The target is an ester cyclase from Vibrio. The site in question spans helices, strands and loops, and mixes charged side chains with aliphatic and aromatic surface.

Target sequence: MSVEEVVRGFIEQVRSGKNPDLVSKYLAPVVVAHQIVSGVSEAIERTPENYREHVEEFLEAYGHFELSIEEFLVQGQKVYVRWRQDGHHEGVIYGYEPTGLELSTVGSAVYRVSENQIVDSTRESRFTKAVGSQP

Starting nanobody: QVQLQESGGGLVQPGGSLRLSCAASGSTFIFSAMGWYRQDPGKGRELVALIYKSGSANYAGSVKGRFTISRDNAKNTVYLEMSSLKPEDTAVYYCNARRYYGDNLREDFWGQGTQVTVSS

Folding the sequences together gives this model.
């Protein structure tokens, strides 16, 4: 697989929630994930299994959602991706019962590929203002 | 309402061992991660160990090889086996549990803390 095929496949099959069981095809056994979540910067170790569980958390909160790639730039072994995620408030979030209202986010990441698998990521995402300020 | 209850702290001599436990109640879900932080007076909390649903664990460098974190997902309970304890391990140890809501939101839950004192 090319660097592009690895990252595109990961986004479209795994991160999208469509085929999370394919995660071992795209992720190395240990991935260093740098991310900002709720304003907190963290570096965590992802494995295929704990990433698949992370996708299940997406599905619990948002139900089925649509993920659209808006930018995709390849340079060497690195790929920049920007995406839009459109879903609904389907689960309990911060103790609030689901409302069914639309929740949209924009996210971006740089993925580094080695030996046909993602080994490193740096990711940031946020809700768009059209969904309201916070869940 | 989620509540975290720590147990197992206390006074121990250098080289000794303790086992911390933290049980969550009031949750209908399994936390994405659970772990332990510790804090000296007047300082921020520092990560000691963190364990994910899958069993993957991260440790602070200062405790690696001496501490072992584990969890029971069915009981929403996390454990910290501490061995070869040193005076610098003296701190209040706080249980932490985390829930992620996709890529954007992280909710943290904290226990009240349990004192660990390593002194001769």
């Amino acid at each position: 697989m090319s660097v592009e095929e690895v990252v595109r496949g990961f986004i479209e099959q795994v991160r999208s929630g469509k085929n999370p069981d394919l995660v071992s095809k795209y992720l190395a056994p240990v991935v260093v994930a740098h991310q900002i979540v709720s304003g907190v910067s963290e570096a965590i170790e992802r494995t295929p299994e704990n990433y698949r569980e992370h996708v299940e958390e997406f599905l619990e909160a948002y139900g089925h959602f649509e993920l659209s790639i808006e930018e995709f730039l390849v340079q060497g072994q690195k790929v920049y991706v920007r995406w839009r995620q459109d879903g609904h408030h389907e689960g309990v979030i911060y103790g609030y019962e689901p409302t069914g209202l639309e929740l949209s986010t924009v996210g971006s990441a740089v993925y580094r590929v080695s030996e046909n698998q993602i080994v490193d990521s740096t990711r940031e995402s946020r809700f768009t203002k059209a969904v309201g300020s916070q869940p | 309402q989620v509540q975290l209850q720590e147990s197992g702290g206390g006074l121990v001599q250098p080289g000794g061992s303790l086992r911390l436990s933290c049980a969550a109640s009031g949750s209908t879900f399994i936390f994405s991660a659970m772990g332990w932080y510790r804090q000296d007076p007047g300082k921020g909390r520092e990560l000691v160990a963190l364990i994910y649903k899958s069993g993957s664990a991260n440790y602070a460098g200062s405790v690696k090889g001496r501490f072992t974190i584990s969890r029971d997902n069915a009981k929403n309970t996390v454990y910290l086996e501490m061995s070869s304890l040193k005076p610098e391990d003296t701190a209040v140890y706080y249980c932490n549990a985390r829930r992620y809501y996709g890529d954007n939101l992280r909710e943290d839950f904290w226990g009240q803390g349990t004192q660990v004192t390593v002194s001769s």

Residues are numbered sequentially along each chain, not by an antibody scheme. Every structure and binding outcome here is a computer prediction, not a measurement.

At the start, the binder's CDR2 lies against target residues including N50 and E53. In CDR3, Y101 rests on target I93 and Y94, D103 pairs with target R15 and R123, and R98 and R106 pair with target E42. Each round makes replacements in the incumbent, the best binder so far.

Round 1 assesses G102A, D103N and N104G; the variant is predicted to fall far short of the incumbent. No reliable pose emerges. Asparagine lacks the charge that D103 offers target R15 and R123, and glycine gives up N104's packing on target T105 and F127. Either could matter, as could the added methyl at binder position 102.

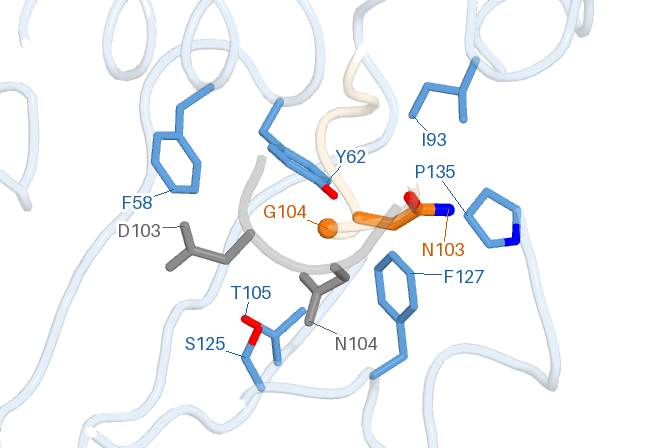
D103N and N104G are overlaid on the earlier pose, with old side chains gray, new ones orange and target residues, including F58, T105 and F127, blue. These views use one predicted model apiece and draw its polar contacts as dashes; the text counts only contacts that most of the models share.

In round 2, grafting K53H, S54Y and R106Q onto the incumbent greatly loosens its predicted grip. The variant cannot be placed with confidence. It gives up the positive charges that pair with target E57 and E42 and adds bulk near target E49, but these effects cannot be separated.

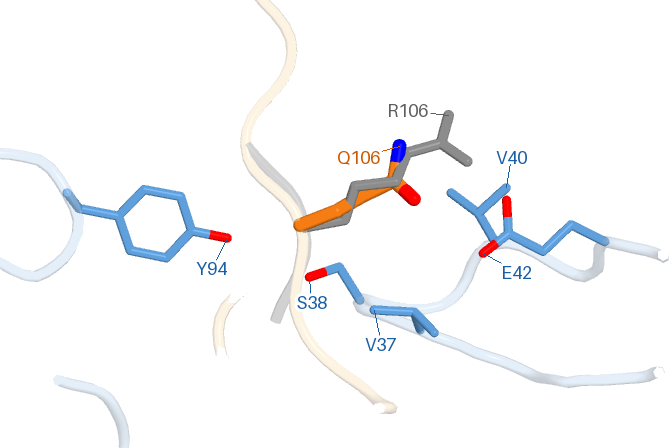
R106Q is overlaid on the earlier pose, near target V37, S38, E42 and Y94.

For S56G, R98Q and Y101E in round 3, the model reports severely impaired binding. Again the pose is uncertain. Binder S56 only grazes the target, so the likelier costs are R98's salt bridge to target E42 and the Y101 ring against target A61, I93 and Y94.

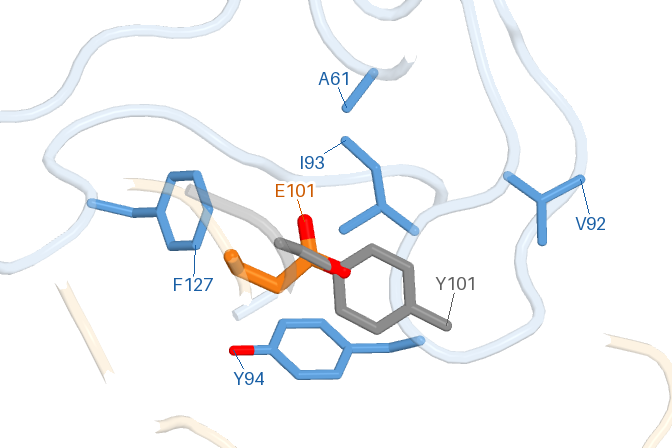
Y101E is shown with target A61, I93 and Y94.

When R106I is modeled in round 4, the complex is stabilized. Isoleucine keeps the backbone hydrogen bond to target Y94 but loses arginine's contacts with target V37, S38 and E42. Meanwhile, binder R98 settles against target V37, and binder D103 gains contacts with target W83 and S125. These adjustments may outweigh the lost salt bridge. R106I is carried forward.

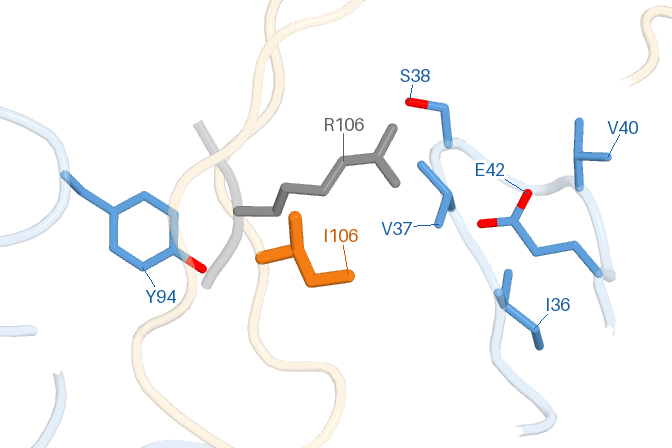
R106I is shown with target V37, S38, E42 and Y94.

Round 5 assesses S56D and I106L; the binder is predicted to outperform the incumbent. Aspartate hydrogen-bonds to target T47, which serine only brushes. Leucine, branching farther from the backbone than isoleucine, reaches target V37 and retains the bond to target Y94. Either could contribute, and both join the incumbent.

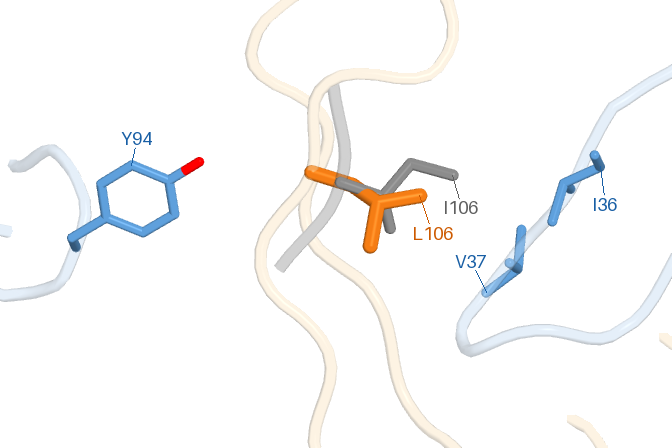
I106L is shown with target I36, V37 and Y94.

Adding N104W and E107L in round 6 sharply weakens the computed grip. Tryptophan trades hydrogen bonds with target I36 and E124 for packing on target Y62 and T105, while leucine stays against target Y94. The pose shifts, and binder D103 loses packing on target R123 and a backbone bond to target S125. The loop may struggle to fit so large a ring.

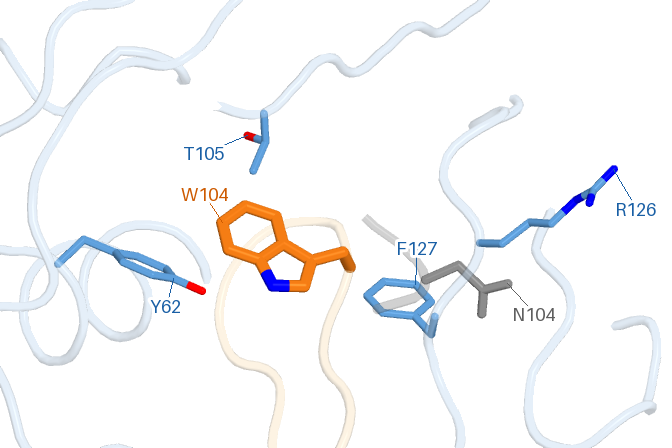
N104W is shown near target Y62, T105 and F127, with the old binder overlaid on the new pose.

For K53H and E107Y in round 7, the model gives impaired binding. Histidine abandons the salt bridge to target E57 and lies against target Y94, while binder position 107 moves from there to target Q134. In this shifted pose, binder S32 and D56 lose their hydrogen bonds to target E57 and T47, apparently a poor exchange.

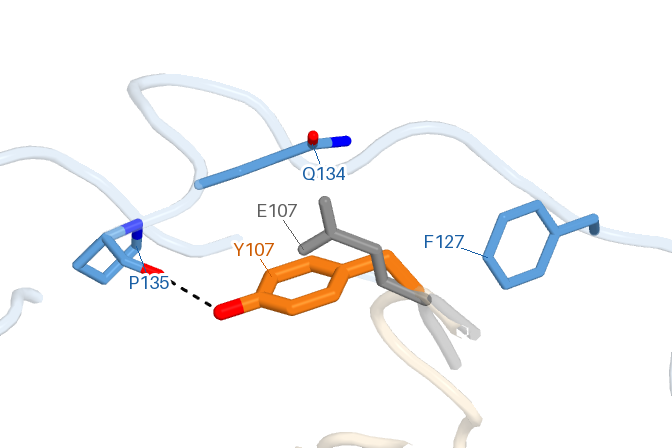
E107Y is shown near target F127, Q134 and P135, with the old binder overlaid on the new pose.

When D103E is modeled in round 8, the complex is about as stable as before. The longer acid keeps the salt bridge to target R15 and reaches target Y51, but lets go of target R123 and S125. Neighboring binder residues N104 and L105 find new contacts. Gains and losses seem to cancel, and the incumbent keeps D103.

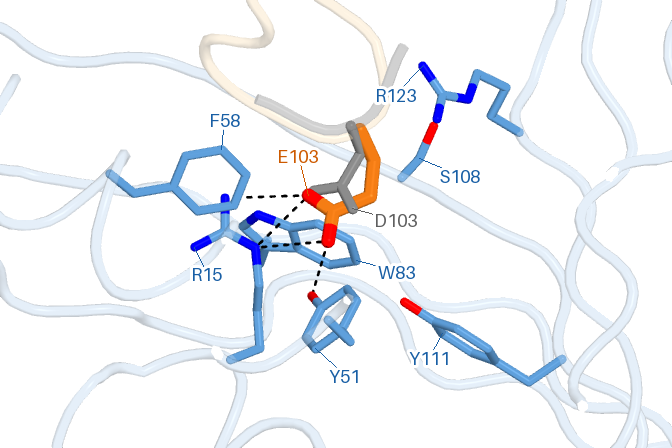
D103E is shown with target R15, Y51, W83 and R123.

Round 9 assesses R98Y alone; the binder is predicted to do far worse than the incumbent. Arginine lies along target V37 and pairs with target E42, whereas the tyrosine variant has no dependable pose. A rigid, neutral ring is probably a poor substitute for a flexible positive side chain beside that acid.

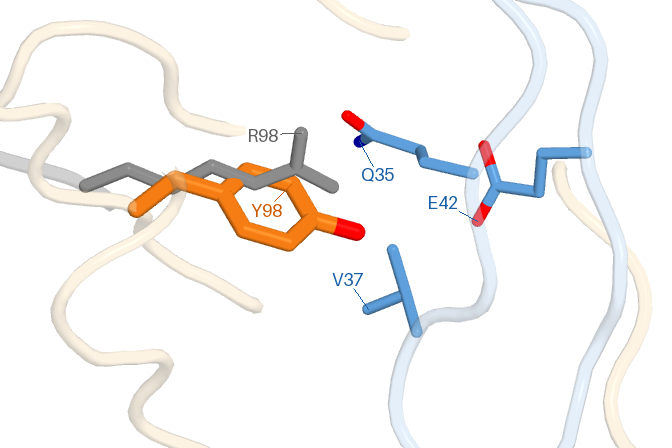
R98Y is shown with target Q35, V37 and E42.

Grafting Y100W and D103E onto the incumbent in round 10 leaves its predicted grip essentially unchanged. Tryptophan keeps tyrosine's contact with target H54 and adds target R123. Glutamate again gains a hydrogen bond to target Y51 and forfeits the salt bridge to target R123. Neither replacement is kept.

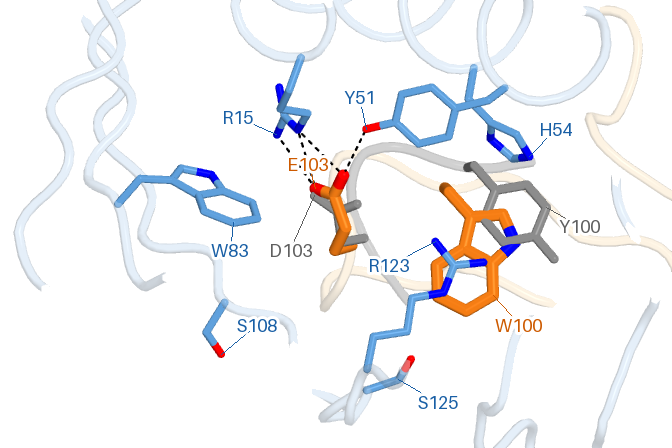
D103E and Y100W are shown with target R15, Y51, H54 and R123.

For Y100W alone in round 11, the model reports impaired binding. The larger ring rests on target H54 just as tyrosine does, without finding another partner. Binder D103 gains a bond to target Y51 but loses backbone pairing with target S125, and binder L47 leaves target E42. Here the extra bulk seems to disturb more than it supplies.

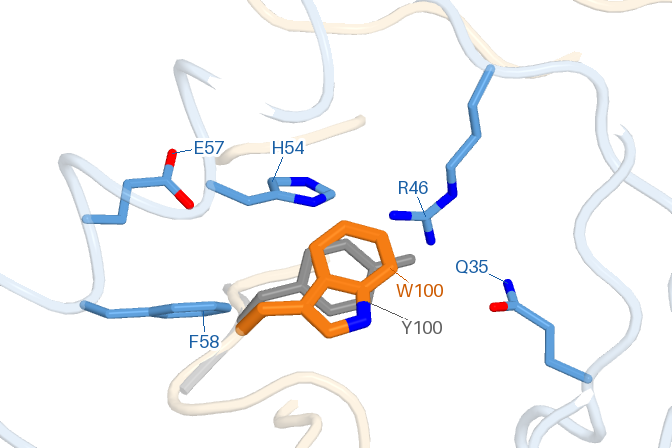
Y100W is shown with target Q35, R46, H54 and F58.

When N104G and L106R are modeled in round 12, the complex is largely unaffected. Glycine drops the hydrogen bonds to target I36 and E124, while arginine restores the salt bridge to target E42 and keeps leucine's contacts. One change may offset the other. The incumbent stands.

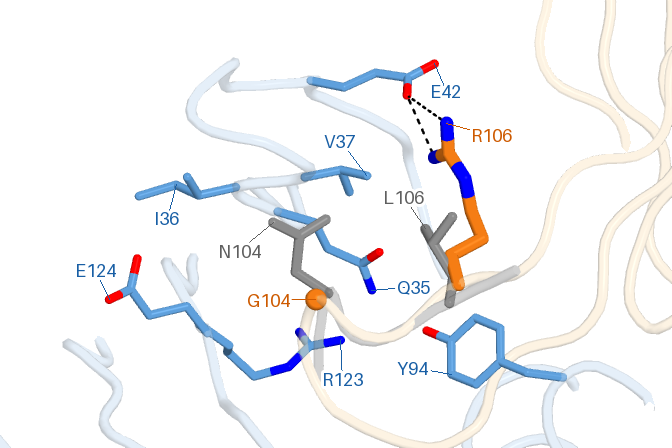
N104G and L106R are shown with target I36, V37, E42, Y94 and E124.

Round 13 assesses Y52F, Y100W and L106R; the binder is predicted to beat the incumbent. Lacking a hydroxyl, phenylalanine loses the hydrogen bond to target R46, but it still lies against target R46 and N50 and adds target I44. Tryptophan now reaches target Q35 and I44 as well as H54, and arginine bonds to target Q35 and E42.

Since Y100W alone is unfavorable, its value may depend on its neighbors, perhaps through both rings sharing the nonpolar surface of target I44. No single replacement can take the credit, and all three are carried forward.

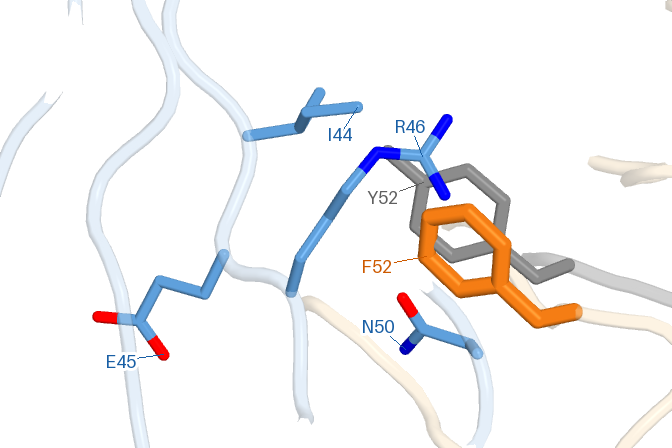
Y52F is shown with target I44, E45, R46 and N50.

In round 14, adding S54I, Y101S and D103T greatly loosens the expected grip. The model finds no convincing placement. Losing both the ring against target I93 and Y94 and the charge facing target R15 and R123 is a plausible cause, though isoleucine near target E53 may also contribute.

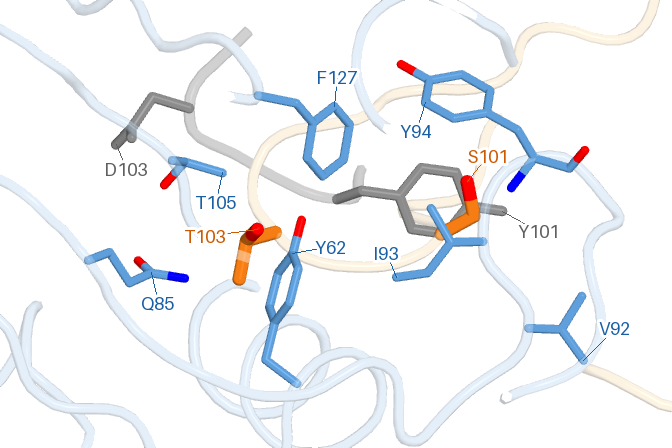
D103T and Y101S are overlaid on the earlier pose, near target Y62, I93, Y94 and T105.

For Y101A in round 15, the model gives severely impaired binding. Alanine retains the backbone hydrogen bond to target Y62 and still touches target I93, but neither packs against target Y94 nor bonds to its backbone. Binder F52 and W100 also leave target I44, suggesting that the tyrosine helps seat the wider interface.

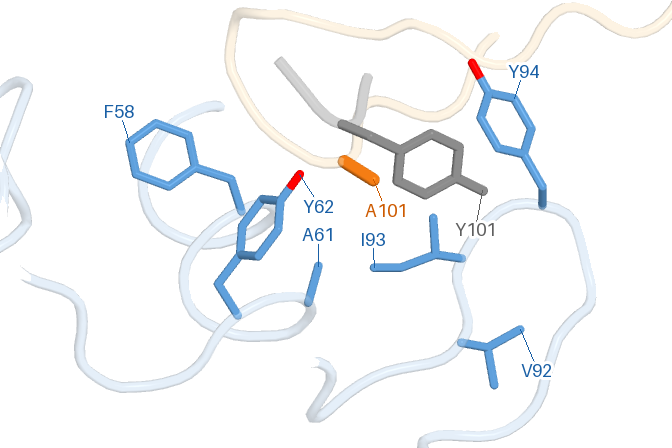
Y101A is shown with target Y62, I93 and Y94.

The best design overall is the incumbent from round 13, predicted to bind far better than the start, with a confidently modeled interface. It carries Y52F, S56D and Y100W, and position 106 is back to arginine.

Final nanobody: QVQLQESGGGLVQPGGSLRLSCAASGSTFIFSAMGWYRQDPGKGRELVALIFKSGDANYAGSVKGRFTISRDNAKNTVYLEMSSLKPEDTAVYYCNARRWYGDNLREDFWGQGTQVTVSS

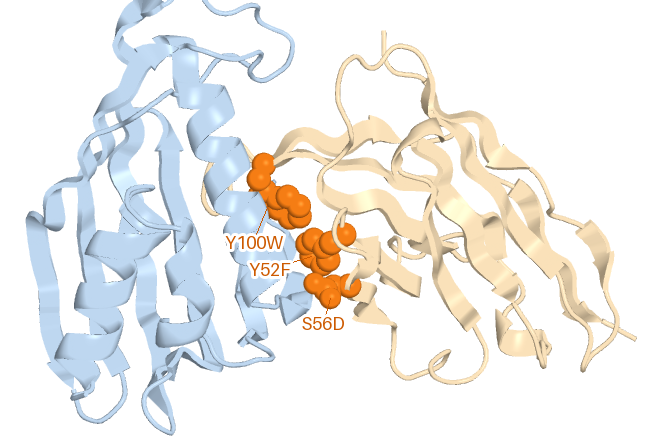
The whole final complex is shown with the target pale blue, the binder pale orange and side chains that differ from the start as orange spheres.

The predictions favor a binder anchored through CDR3. The clearest needs are tyrosine at 101, against target I93 and Y94, and arginine at 98, beside target E42. An acid at 103 appears to suit target R15, with aspartate and glutamate faring alike. Around this core, the favored combination has F52 and W100 against target I44 and D56 bonded to target T47, though each gain comes with other replacements. Position 106 accepts aliphatic side chains or arginine, all preserving a backbone bond to target Y94.

The predictions argue against shrinking binder Y101, putting tyrosine in place of R98, or introducing W100 alone. Less certainly, because the evidence comes from combined replacements, they also disfavor neutralizing binder D103, placing a bulky ring at 104, and exchanging K53 for histidine.